The target is a helix-turn-helix domain protein from Treponema.

Target sequence: MDKSRDLCKILGANIRCYRIKLKMTQEELAEKAGITSVGISKIETGKTWPKKETIEKFLEILEVKPFQLFTETKEDFLKYKNIVTETISELVDKTFSEQKNTSKRNRKNFKLKH

Starting antibody Fv, numbered sequentially along each chain: VH: QVQLQESGPGLVKPSETLSLTCTVSGFSVSDYDLHWVRQAPGKGLEWLGVIDTEGDTLYNTPFTSRLTISVDTSKNQFSLKLSSVTAADTAVYYCARAYKGLLDHWGQGTLVTVSS VL: EIVLTQSPDFQSVTPKEKVTITCRASQSVDDYLHWYQQKPDQSPKLLIKHADELVSGIPSRFSGSGSGTDFTLTINSLEAEDAATYYCQQQLEMRRTFGQGTKLEIK

Here is the predicted structure of the unmutated complex.
Amino acid sequence: MDKSRDLCKILGANIRCYRIKLKMTQEELAEKAGITSVGISKIETGKTWPKKETIEKFLEILEVKPFQLFTETKEDFLKYKNIVTETISELVDKTFSEQKNTSKRNRKNFKLKH
Amino acid sequence: QVQLQESGPGLVKPSETLSLTCTVSGFSVSDYDLHWVRQAPGKGLEWLGVIDTEGDTLYNTPFTSRLTISVDTSKNQFSLKLSSVTAADTAVYYCARAYKGLLDHWGQGTLVTVSS
Amino acid sequence: EIVLTQSPDFQSVTPKEKVTITCRASQSVDDYLHWYQQKPDQSPKLLIKHADELVSGIPSRFSGSGSGTDFTLTINSLEAEDAATYYCQQQLEMRRTFGQGTKLEIK
């Protein structure tokens, strides 16, 4: 299973996203985090996994909480939002359909009795 | 005074390995990210790769299987090796130092011709 | 990969005229866009850093502008020694990329 590679890419993409929001180069982030410029590039592209201490520095430097580094990208978040919205819509439709079906059954039973 | 100077054979046969050395003065190779850039005759600048202060490397995508950049701190030099060369690798090769990410000092360049 | 596209590829210009060269990035590079000048048979020389900061020793007729994806290098009164090829280069990522170059020649 490639779940560990998926986590590397998720973490890397989020670090890149927050770095760019703060208008930093990879060299600038590397300096603040106490790792090398190439090291940042490899972390951001999902090639390597940073040490715990380096992740803690990223939280401080990027001004984010841990869940933000492991949340899927905005595109993936929008997919999740769409799934939730569609699921709620389907539940509403099902409820109204069940209401209509109950009404048809009541009419049918009435006719059959007289 | 910060200086960089490329050296190596000016002629390399196809399929062989192109090998260049950049000798620097005025700074230590261990303190700066160091880059290689090339320029085919009449063409634009092409970034080849970088070696960082810990000796880790990042290469331009078309070159990842053929390119090796290394550093020799005892000689204050860094080197480029490009394997399996063809005529398309004929170019002027430049070494450069990065200061805060800016390529602020470049060598004068050395022409390497790939010809049989 | 961040692609930088320069325009024009080539321009023949009259001395004293204003010259404008553009560079467009395939994605935002904020202000981490640098301009280099390369005269014939010479190494590239850093001209403008961070889109609009003139490097010490570069004549004030050179200026840069832009942010994000669209950048401009301007030479306000062209001199004969400005005949050169100009390259933009991004620093947002360690994987550097250069524009294809704009060659200026004097008429």

All structures and binding changes described here are computational predictions, not experimental observations.

Q: Is predicted binding lost with heavy leucine 58 to asparagine and light arginine 96 to serine?

A: Yes, it declines sharply, and the starting design remains the template, the best design so far. In the template, heavy Leu58 rests against target Val38, and light Arg96 forms a salt bridge with target Glu27. The variant cannot be placed reliably on the target. Removing both a hydrophobic contact and a charge pair is a plausible cause, though their shares are unknown.

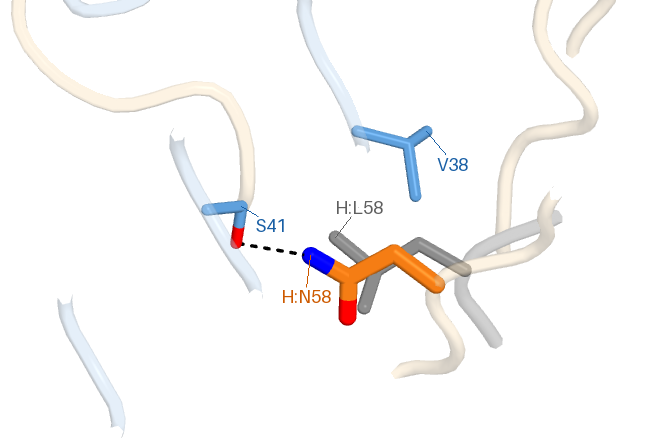
Heavy leucine 58 to asparagine is shown near target Val38 and Ser41, with the old side chain gray, the new one orange and target residues blue. Only one of the repeated predictions is pictured each time, with dashes for its possible hydrogen bonds; the description keeps to bonds found in a majority of the models.

Q: Do light aspartate 30 to glutamate and light leucine 92 to histidine improve modelled recognition of the target?

A: No, it worsens greatly, and neither is kept. Light Asp30 originally touches target Lys23, while light Leu92 lies against target Ile20 and hydrogen-bonds through its backbone to target Arg19. Polar histidine may suit Ile20 poorly, but no dependable complex emerges to support that reading.

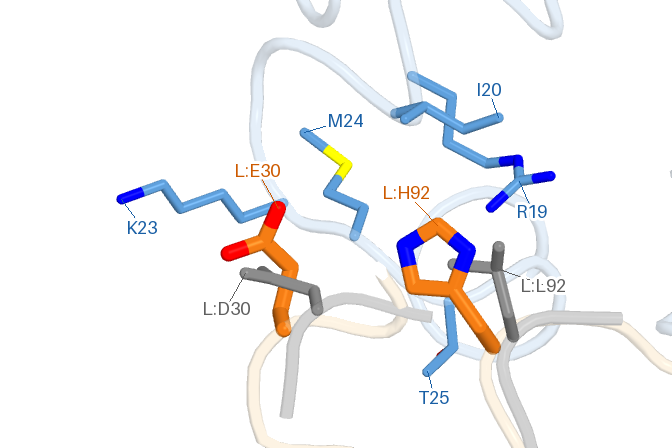
Light leucine 92 to histidine and aspartate 30 to glutamate are shown with target Arg19, Ile20 and Lys23.

Q: Is light methionine 94 to tyrosine predicted to be affinity-enhancing, affinity-reducing or affinity-neutral?

A: Affinity-reducing, so methionine stays. Both residues form a backbone hydrogen bond to target Gln26 and nestle among target Gln26, Glu27, Ser37 and Ser41. Tyrosine also reaches target Val38, but heavy Asp33 loses its hydrogen bond to target Ser37. The rigid ring may disturb a site that flexible methionine fits.

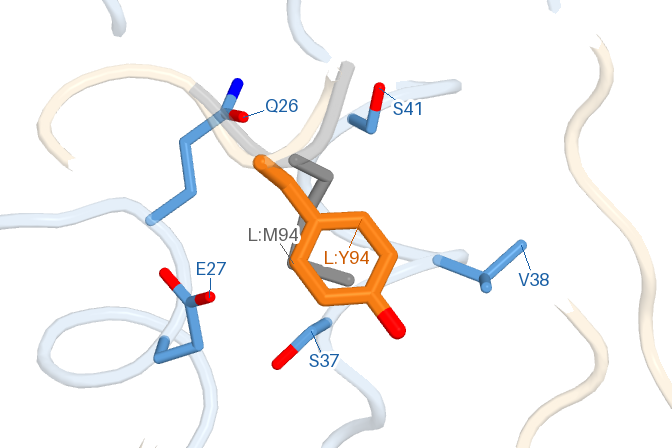
Light methionine 94 to tyrosine is shown among target Gln26, Glu27, Ser37, Val38 and Ser41.

Q: Would the antibody be expected to bind better or worse after heavy aspartate 52 to leucine?

A: Worse, and the template stands. Heavy Asp52 touches target Thr36 and Val38, hydrogen-bonding to the former and to the latter's backbone. Leucine's side chain cannot form such bonds and keeps only the Val38 packing. Hydrogen bonds come and go elsewhere, apparently without making up for this polar anchor.

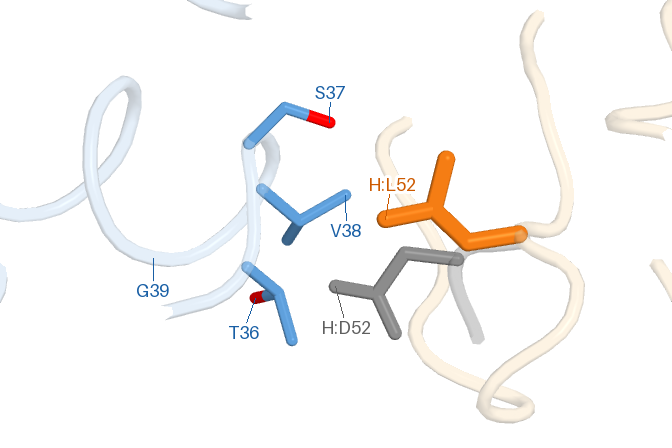
Heavy aspartate 52 to leucine is shown beside target Thr36 through Gly39.

Q: Is computed binding lost with light glutamate 93 to arginine?

A: Yes, it declines, so glutamate is retained. Light Glu93 forms a salt bridge with target Arg16 and touches target Gln26. Arginine instead sets a positive charge against Arg16, probably turning attraction into repulsion.

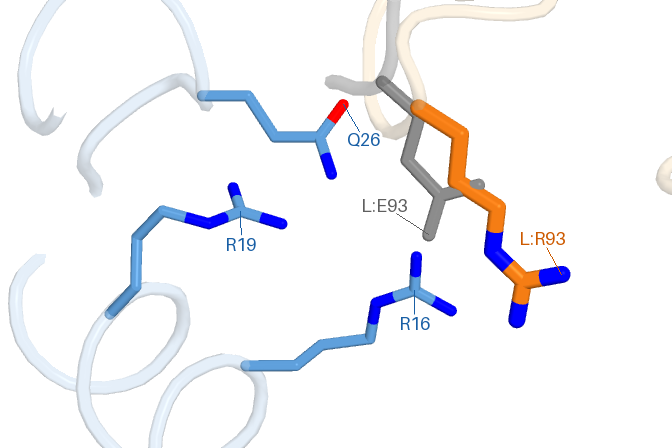
Light glutamate 93 to arginine is shown with target Arg16, Arg19 and Gln26.

Q: Do heavy glutamate 54 to aspartate and light arginine 96 to glutamine improve predicted recognition?

A: No, it worsens, and both are dropped. Either acid at heavy 54 touches target Thr36, whereas light Gln96 gives up the salt bridge to target Glu27 and finds no lasting partner. That loss is the likelier cause, although the substitutions are not tested separately.

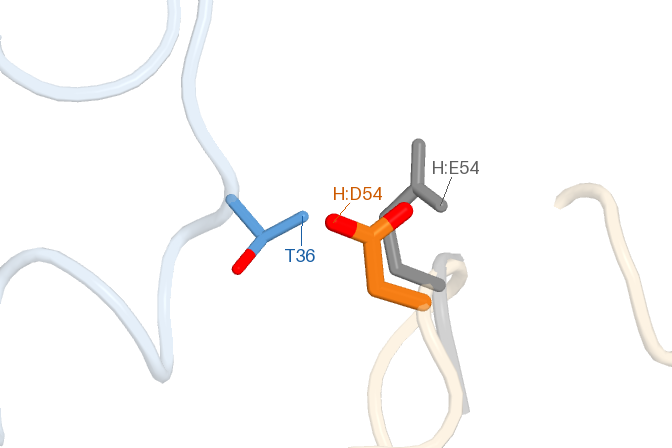
Heavy glutamate 54 to aspartate is shown next to target Thr36.

Q: Do light leucine 92 to glutamine and light glutamate 93 to glutamine enhance, reduce or preserve modelled affinity?

A: They reduce it, leaving the template unchanged. Light Gln92 still meets target Ile20 and hydrogen-bonds to target Arg19. Light Gln93 touches target Arg16 but, being neutral, forms no salt bridge. The missing charge, the added polarity beside Ile20, or both could be responsible.

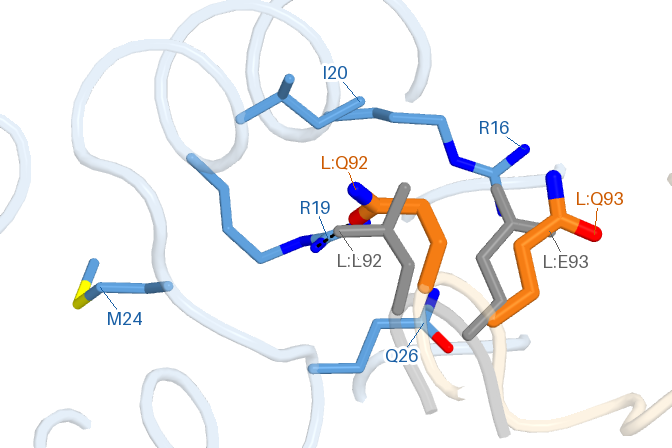
Light leucine 92 to glutamine and glutamate 93 to glutamine are shown with target Arg16, Arg19, Ile20 and Gln26.

Q: Would predicted binding be better or worse after heavy valine 50 to tryptophan?

A: Much worse, so valine stays. Heavy Val50 only grazes target Val38, yet with tryptophan no trustworthy binding arrangement is found. The large ring probably crowds its surroundings: a faint contact need not mean there is room to fill.

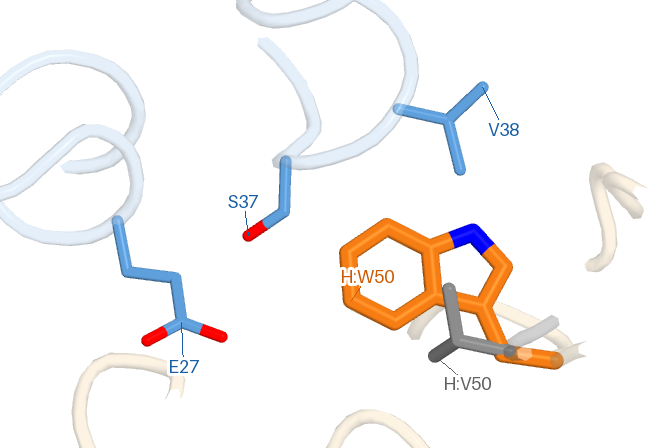
Heavy valine 50 to tryptophan is shown near target Glu27, Ser37 and Val38.

Q: Is modelled binding lost with heavy valine 50 to tyrosine and light aspartate 30 to arginine?

A: Yes, it falls steeply, and the pair is discarded. The original residues sit by target Val38 and Lys23, respectively, and the variant's contacts are too uncertain to read. The tryptophan result suggests that bulk at heavy 50 is again a problem, and light Arg30 might also repel target Lys23.

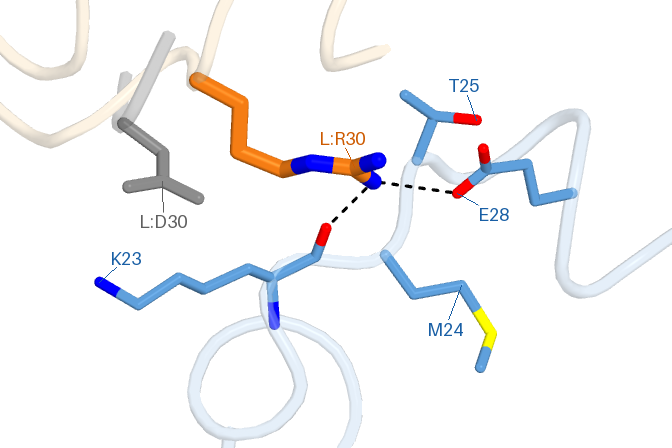
Light aspartate 30 to arginine is shown with target Lys23, Met24, Thr25 and Glu28.

Q: Does heavy aspartate 56 to asparagine improve computed recognition?

A: No, it is essentially unaffected, and the template keeps aspartate. Heavy Asn56 still lies against target Val38, but exchanges the salt bridge with target Lys42 for a hydrogen bond to target Thr36. Either the new bond compensates or this salt bridge contributes little.

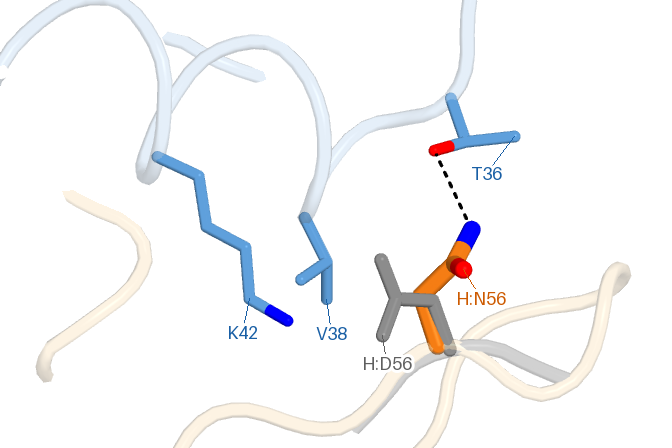
Heavy aspartate 56 to asparagine is shown with target Thr36, Val38 and Lys42.

Q: Is heavy aspartate 33 to tyrosine with light glutamate 93 to threonine predicted to be affinity-enhancing, affinity-reducing or affinity-neutral?

A: Affinity-reducing, so neither carries forward. Heavy Tyr33 removes a negative charge near target Glu27, keeps a hydrogen bond to target Ser37 and also bonds to its backbone, all seemingly helpful. Light Thr93, however, loses the salt bridge and only brushes target Arg16 and Gln26. This fits the other setbacks on replacing light Glu93, and leaves tyrosine's own effect unknown.

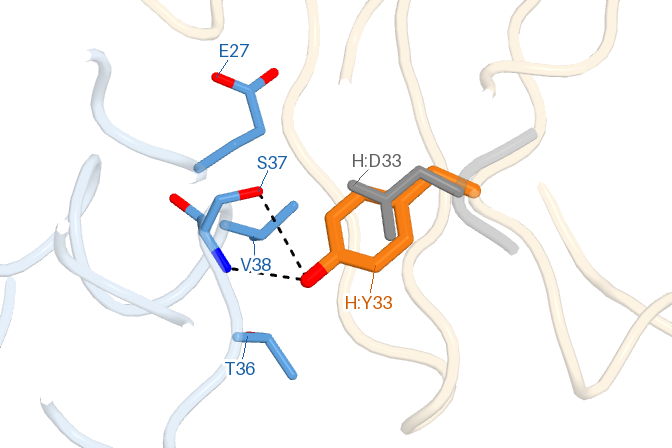
Heavy aspartate 33 to tyrosine is shown with target Glu27, Thr36, Ser37 and Val38.

Q: Would the antibody be expected to bind better or worse after heavy aspartate 56 to glutamate and light glutamine 91 to arginine?

A: Neither, it should be similar, and the template stands. Heavy Glu56 preserves the contact with target Val38 and the salt bridge to target Lys42. Light Gln91 rests on target Thr25, whereas arginine only skims target Thr25 and Glu27. Light Glu93 gains a salt bridge to target Arg19, with no evident net benefit.

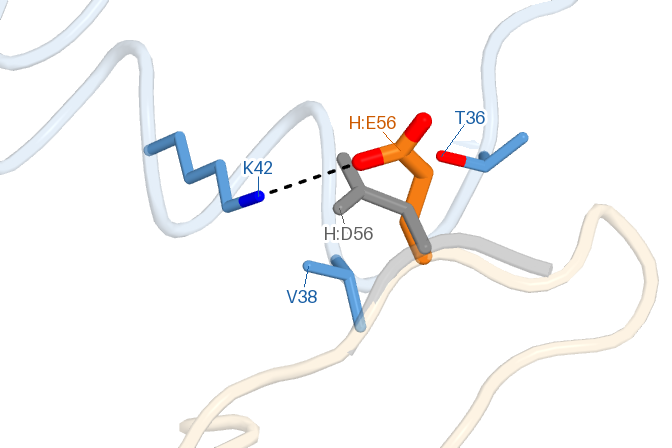
Heavy aspartate 56 to glutamate is shown beside target Thr36, Val38 and Lys42.

Q: Is predicted binding lost with light aspartate 30 to phenylalanine?

A: No, it is gained, and this variant becomes the template. Aspartate touches target Lys23, while phenylalanine spans target Lys23 and Ile20, although light Leu92 loses its own contact with Ile20. The ring probably suits the nonpolar surface formed by isoleucine and the hydrocarbon stem of lysine. A charged target residue can thus offer a site for hydrophobic packing.

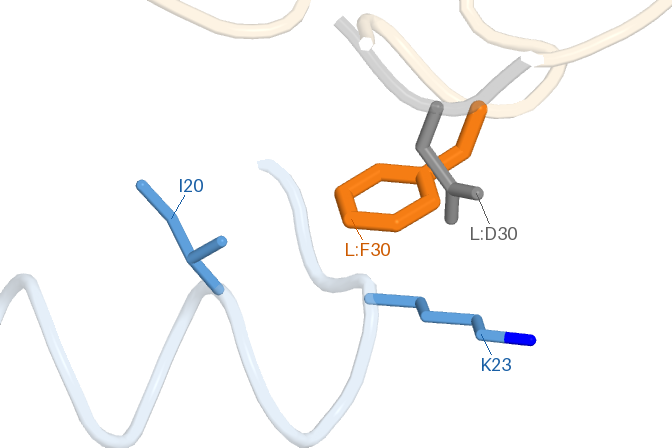
Light aspartate 30 to phenylalanine is shown with target Ile20 and Lys23.

Q: Does heavy threonine 53 to tyrosine improve modelled recognition?

A: No, it is about the same as for the light Phe30 template, which is retained. Tyrosine turns a glancing contact with target Thr36 into fuller packing, but heavy Asp33 loses its hydrogen bond to target Ser37. The effects may cancel.

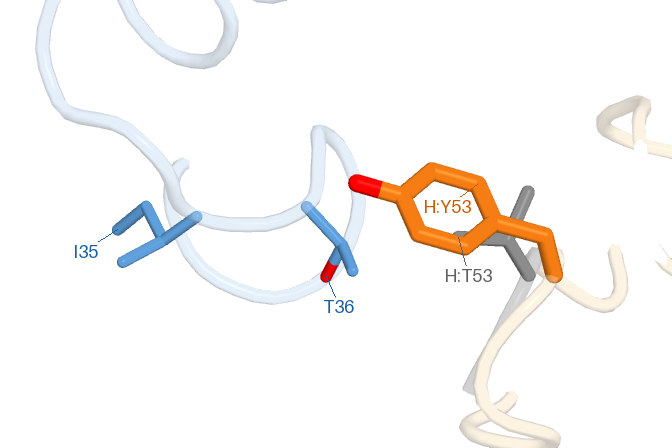
Heavy threonine 53 to tyrosine is shown near target Ile35 and Thr36.

Q: Do heavy glycine 55 to alanine and light glutamine 91 to lysine enhance, reduce or preserve computed affinity?

A: They enhance it, and both join light Phe30 in the template. Heavy 55 has no persistent target contact before or after, and light Lys91 rests on target Thr25 as glutamine does, so the direct contacts do not explain the gain. Nearby, light Leu92 regains target Ile20 and adds a backbone-to-backbone hydrogen bond with target Gln26. Alanine might steady its loop, or lysine might favor the vicinity of acidic target Glu27, but neither can be credited alone.

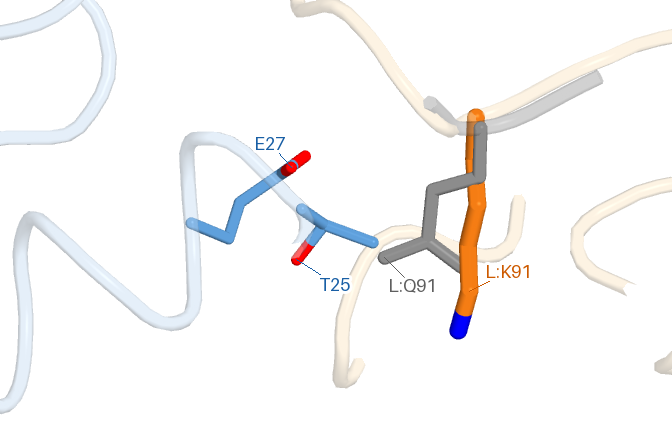
Light glutamine 91 to lysine is shown with target Thr25 and Glu27.

The best design overall combines heavy Ala55, light Phe30 and light Lys91, and is predicted to bind far better than the starting antibody.

Final sequence: VH: QVQLQESGPGLVKPSETLSLTCTVSGFSVSDYDLHWVRQAPGKGLEWLGVIDTEADTLYNTPFTSRLTISVDTSKNQFSLKLSSVTAADTAVYYCARAYKGLLDHWGQGTLVTVSS VL: EIVLTQSPDFQSVTPKEKVTITCRASQSVFDYLHWYQQKPDQSPKLLIKHADELVSGIPSRFSGSGSGTDFTLTINSLEAEDAATYYCQQKLEMRRTFGQGTKLEIK

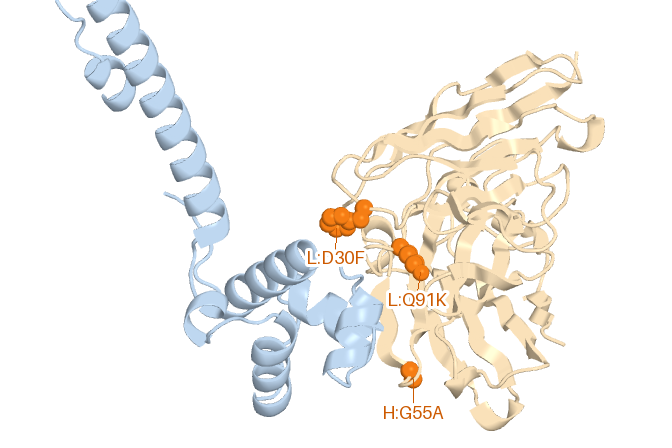
The final complex is shown with the target pale blue, the antibody pale orange and the side chains that differ from the start as orange spheres.

On the light chain, the predictions favor complementary charges alongside hydrophobic packing. An acid at 93 faces target Arg16 and Arg19, and arginine at 96 pairs with target Glu27. Phenylalanine at 30 covers target Ile20 and Lys23, with leucine at 92 sharing Ile20, and flexible methionine suits 94. Light Lys91 and heavy Ala55 are supported only as a pair.

On the heavy chain, they favor hydrogen-bonding aspartate at 52, against target Thr36 and Val38, and a compact residue at 50, while 53 and 56 tolerate the substitutions tried. They argue against large aromatic rings at heavy 50 or light 94, a nonpolar replacement for heavy Asp52, and removing the charge at light 93 or 96.